The binder, an antibody Fv, covered a surface of strands, loops and helices on a type II toxin-antitoxin HicB family antitoxin from Cyanophyceae. Exposed hydrophobic side chains lay there among acidic and polar ones. All structures and binding outcomes described here were computed, and none was measured.

Target sequence: MAQSKEVQGQSLEYYLSLKYPMSLYPEEDGGYTVIIPDLPGCLAQGDTLEEALENINEARELWIETVYRGNKKTIPSPSKRNSKVSSDS

Starting Fv: VH: QVELVQSGAEVKKPGESLKISCKGSGYSFTFQILGWVRQAPGKGLEWMGEIFTFFDYTEYSPSFQGQVTISADKSISTAYLQWSSLKASDTAMYYCARGARTFQAFEYWGQGTLVTVSS VL: DIALTQPASVSGSPGQSITISCTGTSSDIGDRLSRSWYQQHPGKAPKLMIYEVPKRASGVSNRFSGSKSGNTASLTISGLQAEDEADYYCSSRRLGIIISVFGGGTKLTVL

Predicted structure:
Amino acid sequence: MAQSKEVQGQSLEYYLSLKYPMSLYPEEDGGYTVIIPDLPGCLAQGDTLEEALENINEARELWIETVYRGNKKTIPSPSKRNSKVSSDS
Amino acid sequence: QVELVQSGAEVKKPGESLKISCKGSGYSFTFQILGWVRQAPGKGLEWMGEIFTFFDYTEYSPSFQGQVTISADKSISTAYLQWSSLKASDTAMYYCARGARTFQAFEYWGQGTLVTVSS
Amino acid sequence: DIALTQPASVSGSPGQSITISCTGTSSDIGDRLSRSWYQQHPGKAPKLMIYEVPKRASGVSNRFSGSKSGNTASLTISGLQAEDEADYYCSSRRLGIIISVFGGGTKLTVL
């Protein structure tokens, strides 16, 4: 079986090791929402910060594994420092 | 307590537009995942799609992509399901459901909106 | 694509235990999918029974239990009672990518 080199170029473990910036939003009535802007649709929630961080890490792993096994698009590189998340403007 | 109240039953003709609503209370609407689930008469549950209300980010089931529009208005804590042109096959019960913050399941359900589309 | 397969019907006698199976087609990530079970009585909205298998929803009797092995989730109902007669749906949600699917449903008859 040929390697999956053509689409991803690295191992799954490599992509799982990448460090992505996250946006964290405390909610008005307690709890937290976390997103990974570089990974479209990757988000999680939790009642505590620790829970939300655990959940977003699981979401990140699943997101990366799904795209890697699908072998149809590249996994985005983490954004560099100074990248910003657009507000409602 | 957490409650989801849906708009009333609709009787429509093919080709007409329709927008049904789901109003939430007893919780903050800002950071919610709200889904729409269809159940045709005598049939099972079908996930149509859902919205994450903070960003108006939606995902649709492939079966419903392009067939309906899911939206929300945070100022009145309301989510919507909308058709531009109804078909007879759209006759069904439509539920809205709220995802729970710490797990990925629908814990709270609206009472359902029956939509009947016939000539 | 994720598809969930359930038997169309199951039956049991009062006091017995029964198990409803729910098998997914995407085994490569099956243990990463959150599985849940819903009960629906005629004319009523679905009610969440089991979430993130094996956790029970608030107020649900310990007669209902969930388990998962590979891409198959199971709902077990012990001590069957007449009110358990209903339709049961499994559901799978993919963490990190907002997508859901329901199984076709299983009608439980209590004889």
């Amino acid at each position: 079986m040929a390697q999956s080199k053509e689409v991803q170029g690295q191992s799954l473990e490599y992509y799982l090791s990448l460090k992505y910036p996250m946006s964290l939003y405390p909610e008005e009535d307690g709890g937290y929402t976390v997103i990974i802007p570089d990974l479209p649709g990757c988000l999680a929630q939790g009642d505590t910060l620790e829970e939300a961080l655990e959940n977003i890490n699981e979401a990140r792993e699943l997101w990366i594994e799904t795209v890697y096994r699908g072998n149809k698009k590249t996994i985005p590189s983490p954004s560099k420092r100074n990248s910003k998340v657009s507000s409602d403007s | 307590q957490v409650e989801l109240v849906q708009s009333g039953a609709e009787v429509k003709k093919p080709g007409e537009s329709l927008k049904i609503s789901c109003k939430g209370s007893g919780y903050s609407f800002t950071f919610q995942i709200l889904g729409w689930v269809r159940q045709a008469p005598g049939k099972g549950l079908e996930w149509m799609g859902e919205i994450f209300t903070f960003f108006d980010y939606t995902e649709y089931s492939p079966s419903f992509q392009g067939q309906v529009t899911i939206s929300a208005d945070k100022s009145i804590s309301t989510a919507y399901l909308q058709w531009s042109s109804l078909k007879a096959s759209d006759t069904a019960m439509y539920y809205c459901a709220r995802g729970a913050r710490t797990f990925q399941a629908f814990e709270y359900w609206g009472q359902g909106t029956l939509v009947t589309v016939s000539s | 694509d994720i598809a969930l397969t359930q038997p169309a019907s199951v039956s049991g006698s009062p006091g017995q235990s029964i198990t409803i199976s729910c098998t997914g087609t995407s085994s490569d990530i099956g243990d990463r999918l959150s599985r849940s079970w819903y009960q629906q009585h005629p004319g009523k909205a679905p009610k969440l029974m089991i979430y993130e298998v094996p956790k029970r929803a608030s107020g649900v009797s310990n007669r209902f239990s969930g388990s998962k092995s590979g891409n198959t989730a199971s709902l077990t109902i012990s001590g069957l009672q007449a009110e358990d007669e209903a339709d049961y749906y499994c559901s799978s949600r993919r963490l990190g990518i907002i997508i859901s699917v329901f199984g076709g449903g299983t009608k439980l008859t209590v004889l």

Numbering is sequential along each chain; H: and L: mark the binder's heavy and light chains, and target residues have no prefix. Initially, heavy-chain aromatics lay against Tyr25, Thr33, Ile35 and Leu43, H:Arg101 met Glu27, Asp29 and Asp47, and the light chain rested on the helix bearing Leu62 and Trp63. This design served as the current lead until a variant surpassed it.

## Variant 1

The predicted affinity of H:F31Y + H:Y57H came out about even with the current lead. H:Phe31 had packed against Tyr25, Glu27 and Thr33 and hydrogen-bonded through its backbone to Gln45, whereas tyrosine only grazed Thr33 and Gln45. H:His57 kept the Gly41 contact, and L:Ile98 joined it there, perhaps compensating.

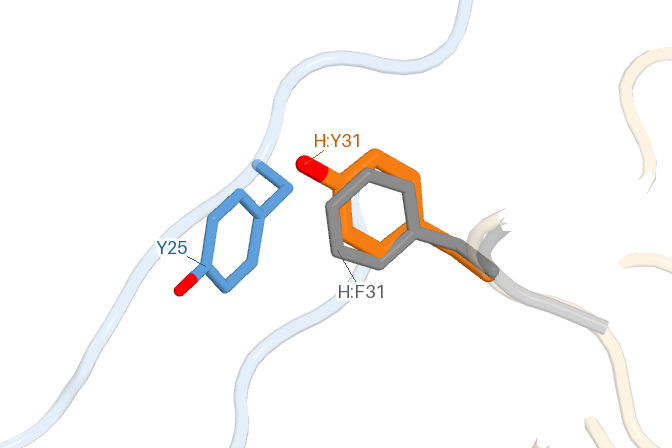
H:F31Y near Tyr25, with the old binder overlaid on the new pose (old side chain gray, new orange, target residues blue). Each close-up shows one of several predicted models, with close polar atoms joined by dashes; the description keeps to bonds found in a majority of the models.

## Variant 2

When H:F54H + H:Y57F was applied, binding was expected to remain much the same. Histidine gave up the Tyr25 packing of H:Phe54, while H:Phe57 still met Gly41 without a hydroxyl. A new hydrogen bond from H:Thr30 to Glu27 may have offset one lost between H:Phe31 and Gln45.

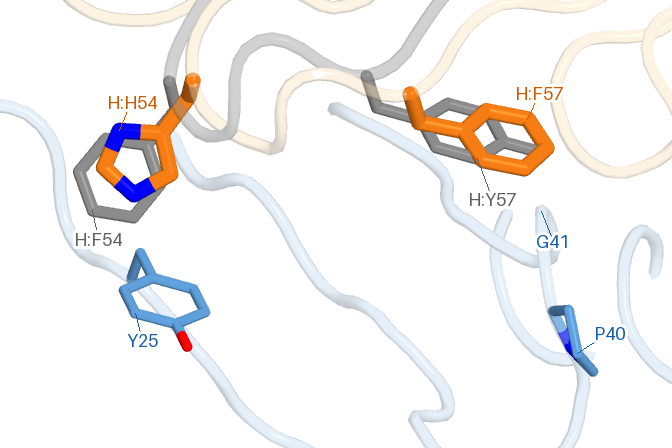
H:F54H + H:Y57F with Tyr25, Pro40 and Gly41.

## Variant 3

Once H:I33W was made, the modelled interaction was greatly strengthened. In CDR-H1, isoleucine had scarcely reached Leu43, but tryptophan packed against it. H:Phe52 also gained Gln45, although L:Arg94 left Leu62. The broad indole probably filled space beside the leucine and buried more hydrophobic surface. This variant became the current lead.

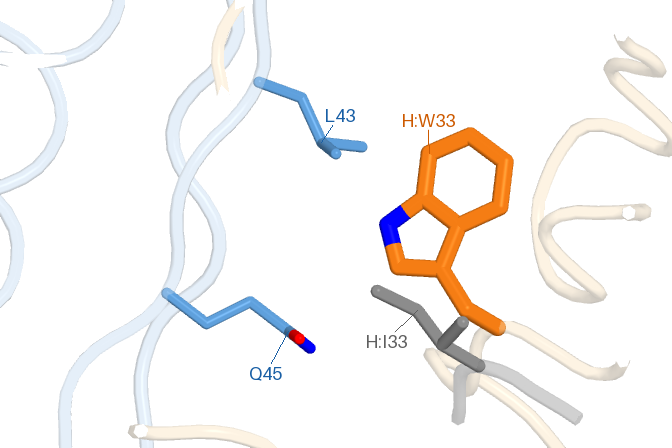
H:I33W beside Leu43 and Gln45.

## Variant 4

The computed affinity of H:F54Y + L:R32W roughly matched that of the current lead. H:Tyr54 retained the packing against Tyr25. L:Trp32 stayed on Leu62 but lacked arginine's salt bridge to Glu65, suggesting that this ion pair was dispensable or its loss offset.

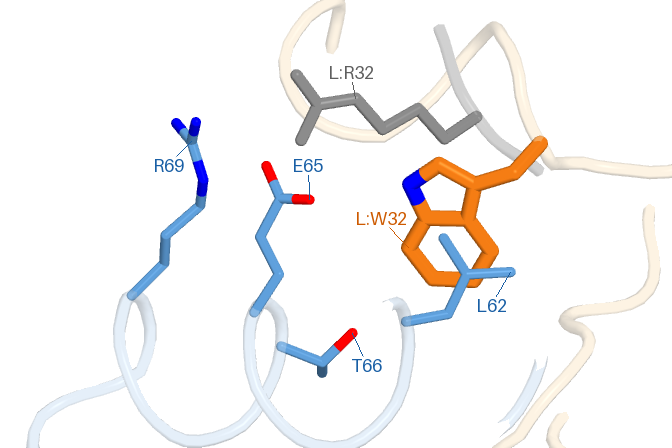
L:R32W with Leu62, Glu65, Thr66 and Arg69.

## Variant 5

With H:T102S + L:S100L applied, binding was predicted to weaken. H:Thr102 had lain against Gly46 and Glu51; serine instead hydrogen-bonded to the Gln45 backbone. Neither L:Ser100 nor its replacement touched the target consistently. With hydrogen bonds also gained to Asp29 and Gly30, the contacts did not readily explain the decline.

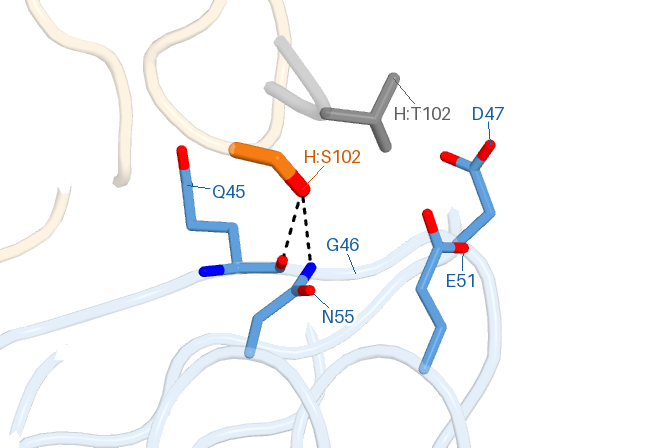
H:T102S with Gln45, Gly46 and Glu51.

## Variant 6

After L:L95N + L:I97L was introduced, the modelled interaction was essentially preserved. In CDR-L3, L:Asn95 brushed Leu43, where leucine had lacked a stable partner. L:Leu97 met Leu62 in place of Trp63 and Thr66, apparently trading one helix contact for another, and L:Arg94 gained a salt bridge to Glu58.

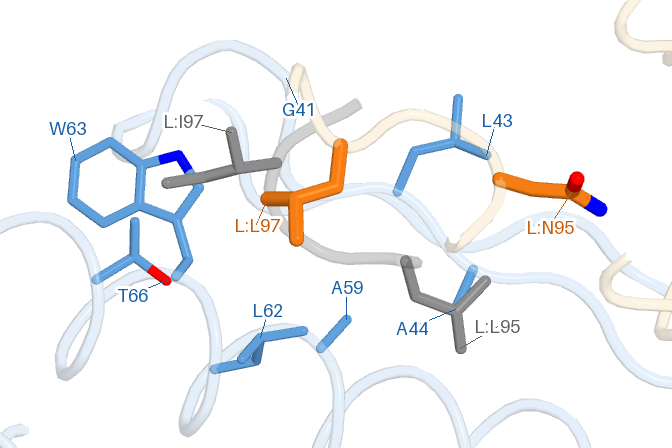
L:L95N + L:I97L with Leu43, Leu62, Trp63 and Thr66.

## Variant 7

The predicted affinity of H:R101M + L:R94H fell far behind the current lead. From CDR-H3, H:Arg101 had formed salt bridges with Glu27 and Asp47 and packed against Gly31, Gln45 and Gly46. Uncharged methionine kept only Gln45, and H:Thr102 lost Gly46. Because L:His94 preserved a hydrogen bond to Thr66, the missing salt bridges seemed the likelier cause, though the substitutions were not separated.

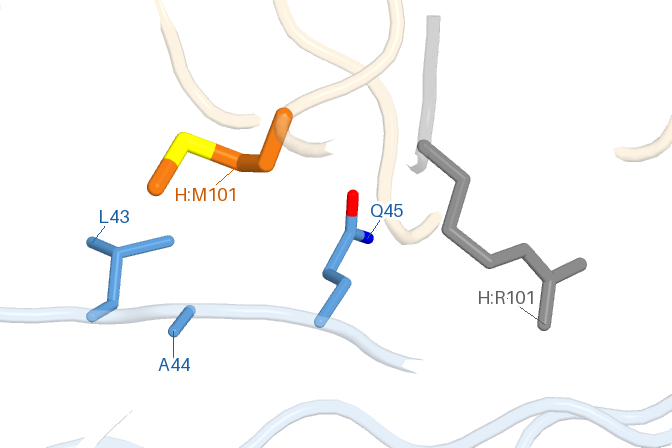
H:R101M near Leu43, Ala44 and Gln45, with the old binder overlaid on the new pose.

## Variant 8

When H:R101Q was applied alone, binding was expected to weaken. Glutamine offered a hydrogen bond to Glu27 in place of arginine's salt bridges and packing. Together with the methionine result, this suggested that the acidic patch favored a long, positively charged side chain, and that polarity alone was insufficient.

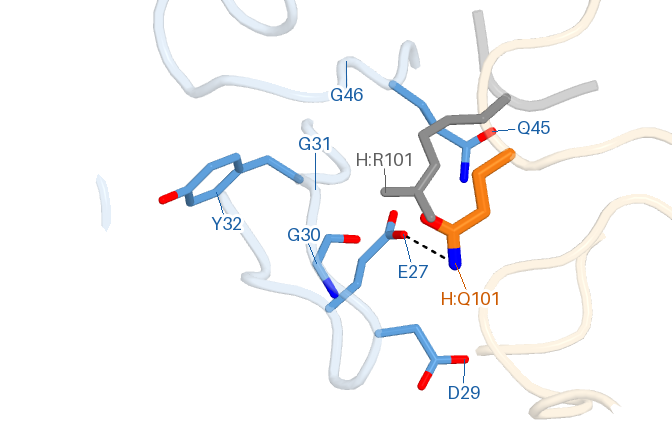
H:R101Q with Glu27, Asp29, Gln45 and Gly46.

## Variant 9

Once H:T102S was made by itself, the computed interaction held about steady. Serine, lacking threonine's methyl group, exchanged packing against Gly46 and Glu51 for a hydrogen bond to Asp47. The decline in variant 5 therefore probably arose from L:S100L or from the combination.

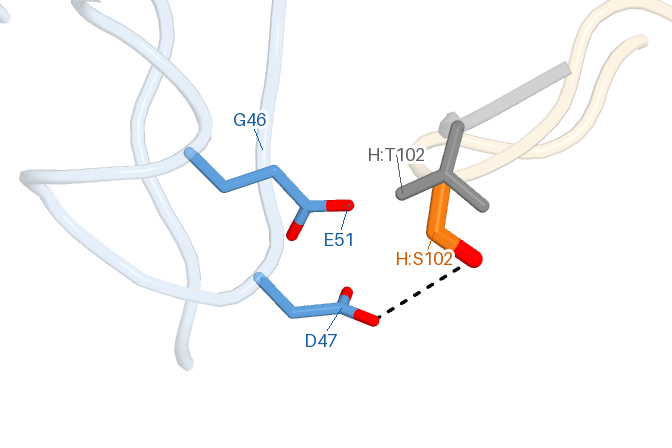
H:T102S with Gly46, Asp47 and Glu51.

## Variant 10

The modelled affinity of L:L95E + L:I97V came out about level with the current lead. Unlike leucine, L:Glu95 hydrogen-bonded to the Gln45 backbone. L:Val97 traded Trp63 and Thr66 for Leu62, and L:Arg94 engaged Glu58 and Leu62. The helix again seemed to accommodate a different aliphatic side chain.

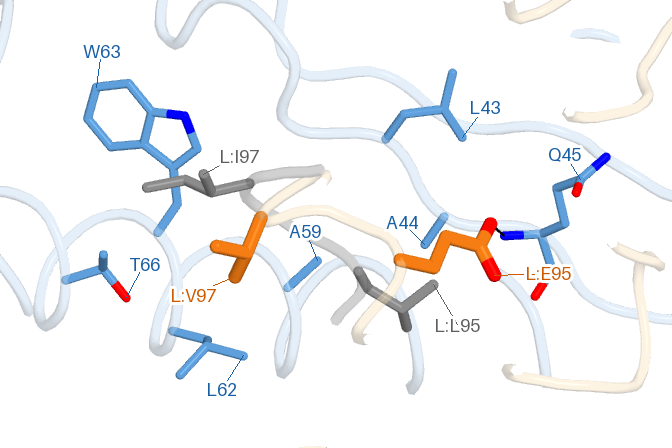
L:L95E + L:I97V with Gln45, Leu62, Trp63 and Thr66.

## Variant 11

When H:F55I was applied, binding was predicted to strengthen. In CDR-H2, phenylalanine had touched Tyr25 and Ile35. Isoleucine kept only Ile35, but H:Phe54 now reached Ile35 too, and H:Tyr57 gained Pro40. A smaller side chain may have let the neighboring rings settle closer. The substitution joined H:I33W in the current lead.

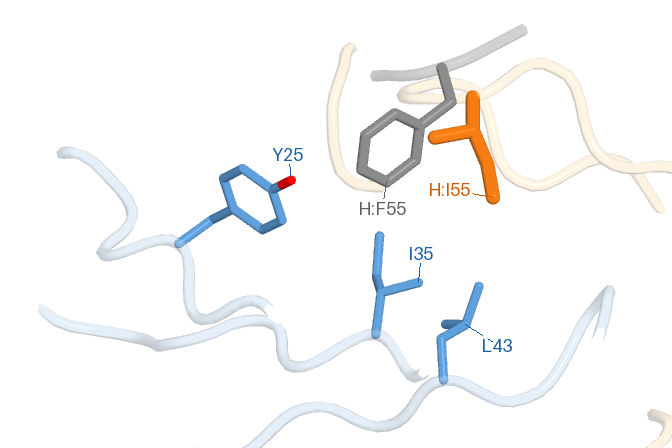
H:F55I with Tyr25, Ile35 and Leu43.

## Variant 12

Once L:L95N was made, the predicted interaction was largely preserved. In the current lead, L:Leu95 now rested against Glu58 and Ala59, whereas asparagine merely skimmed Leu43 and Gln45. H:Thr102 also lost Gly46, but a salt bridge from L:Arg94 to Glu58 may have balanced these losses.

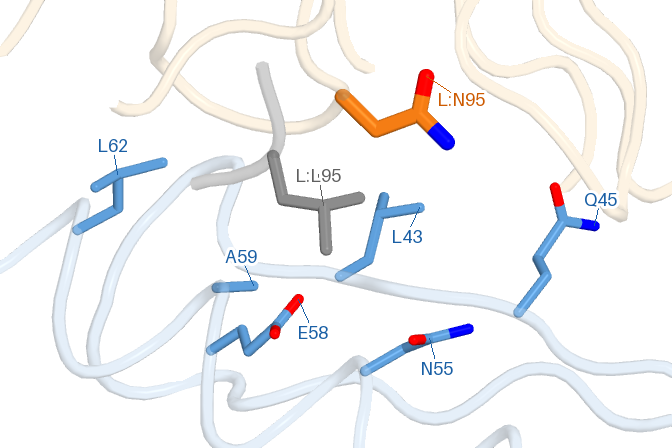
L:L95N with Leu43, Gln45, Glu58 and Ala59.

## Variant 13

The computed affinity of L:G96N came out behind the current lead. Glycine had lightly touched Gly41, Cys42, Ala59 and Trp63. Asparagine packed against Ala59, but L:Leu95 lost that residue, and L:Ile97 exchanged Trp63 for Leu62. Adding a side chain here seemed to unseat its CDR-L3 neighbors.

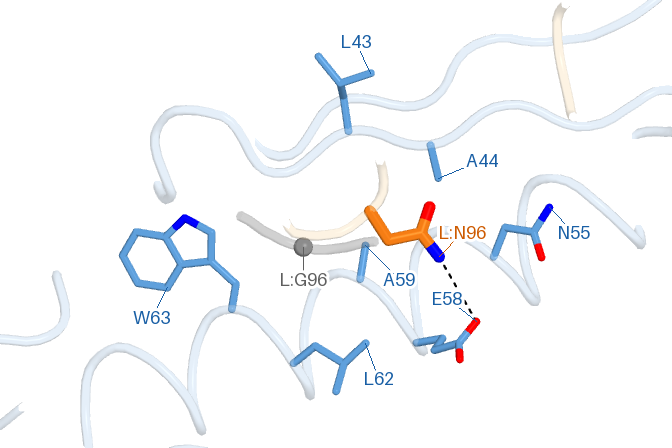
L:G96N with Ala59, Leu62 and Trp63.

## Variant 14

With H:F52M + H:Y57D applied, binding was expected to weaken sharply. H:Phe52 had covered Thr33, Leu43 and Gln45, and H:Tyr57 had lain on Pro40 and Gly41. The variant could not be placed reliably, so its contacts were unknown. Removing both rings and adding negative charge near an acidic target were plausible causes, but neither substitution could be singled out.

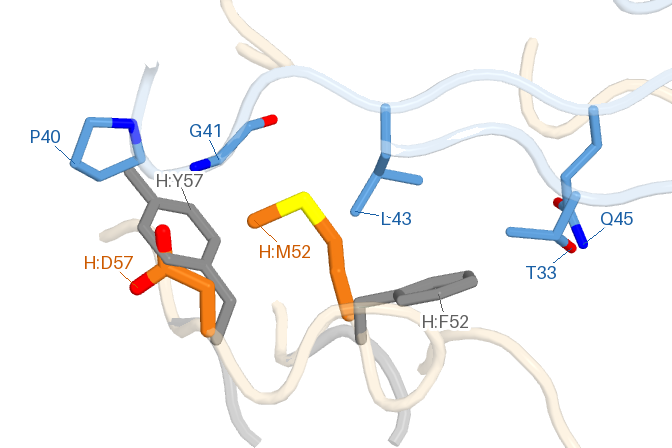
H:F52M + H:Y57D overlaid on the earlier design's pose, with Thr33, Pro40, Gly41, Leu43 and Gln45.

## Variant 15

After H:Y27R was made, the modelled interaction stayed about the same. Both side chains only grazed Asp29, while H:Arg101 replaced its packing against Gly46 with a hydrogen bond to that residue's backbone. Simply placing a positive charge near an acid had not produced a salt bridge.

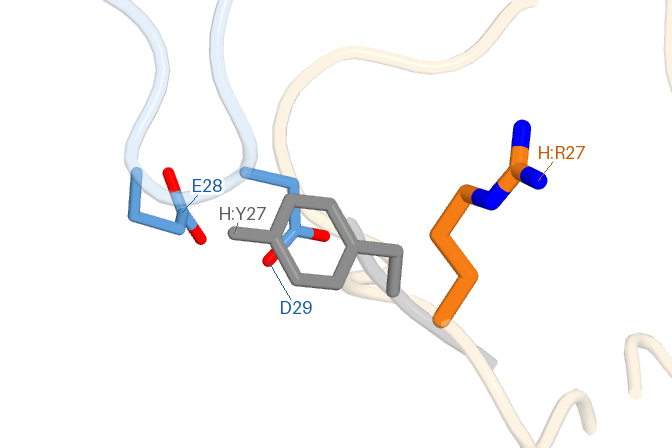
H:Y27R near Glu28 and Asp29.

## Variant 16

The predicted affinity of H:T30K + H:I55H came out ahead of the current lead. The contacts did not explain why: H:Lys30, like threonine, had no lasting partner, and H:His55 only brushed Ile35 and Leu43, where isoleucine had packed against Ile35. Some CDR-H3 packing was also lost. Longer-range attraction between lysine and the acidic surface was possible, but neither substitution was tested alone. Both were carried forward.

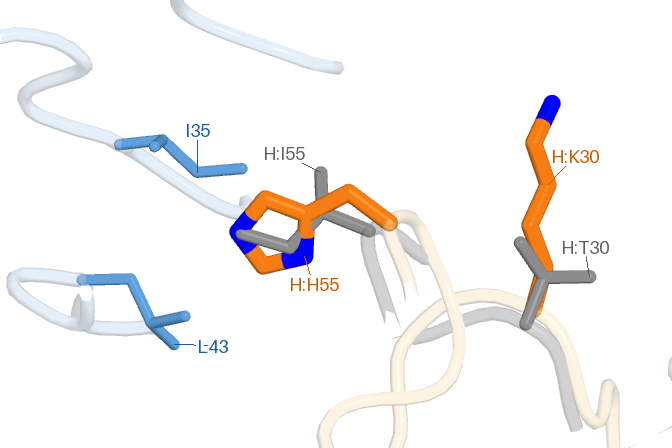
H:T30K + H:I55H with Ile35 and Leu43.

## Variant 17

When L:G96W was applied, binding was predicted to weaken. Tryptophan replaced glycine's light touches with packing against Ala44, Asn55, Glu58 and Ala59. However, L:Leu95 lost Ala59, and L:Ile97 exchanged Thr66 for Leu62. As with asparagine, the added contacts apparently did not repay the disturbance to a loop that may depend on glycine's size or flexibility.

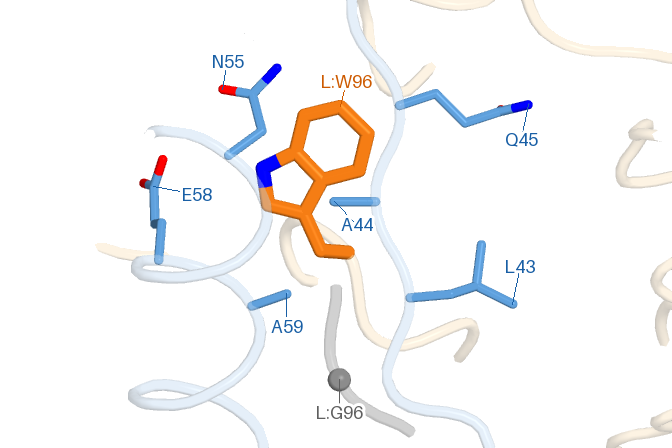
L:G96W with Ala44, Asn55, Glu58 and Ala59, the old binder overlaid on the new pose.

## What the target favored

The best design differed from the start by H:T30K + H:I33W + H:F55H. It was predicted to bind far better, and its interface was modelled with confidence.

Final Fv: VH: QVELVQSGAEVKKPGESLKISCKGSGYSFKFQWLGWVRQAPGKGLEWMGEIFTFHDYTEYSPSFQGQVTISADKSISTAYLQWSSLKASDTAMYYCARGARTFQAFEYWGQGTLVTVSS VL: DIALTQPASVSGSPGQSITISCTGTSSDIGDRLSRSWYQQHPGKAPKLMIYEVPKRASGVSNRFSGSKSGNTASLTISGLQAEDEADYYCSSRRLGIIISVFGGGTKLTVL

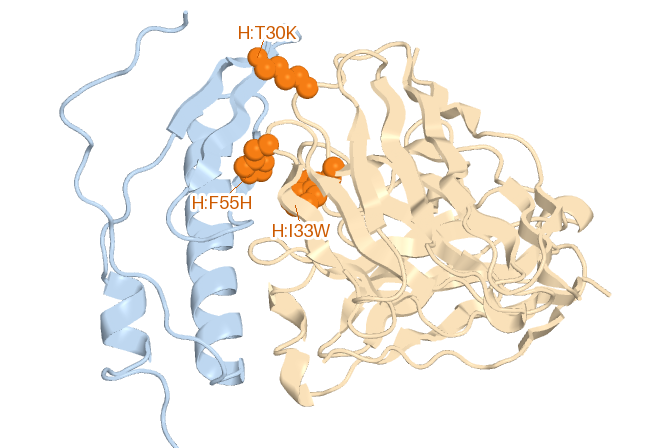
The final complex, with the target pale blue, the binder pale orange and side chains that differ from the start as orange spheres.

The predictions favored an aromatic cover for the target's strands and adjoining loop: above all H:Trp33 on Leu43, with H:Phe52 alongside, H:Phe31 and H:Phe54 on Tyr25, and a ring at H:57 against Gly41. They also favored arginine at H:101, bridging Glu27 and Asp47. At H:55, isoleucine outperformed phenylalanine, and histidine did better still when paired with H:Lys30. Against the helix, glycine suited L:96, while L:97 accepted several aliphatic side chains and L:95 tolerated polar ones.

The changes to avoid, by these predictions, were neutralizing H:Arg101, enlarging L:Gly96, removing the rings at H:52 and H:57 together, and probably placing leucine at L:100.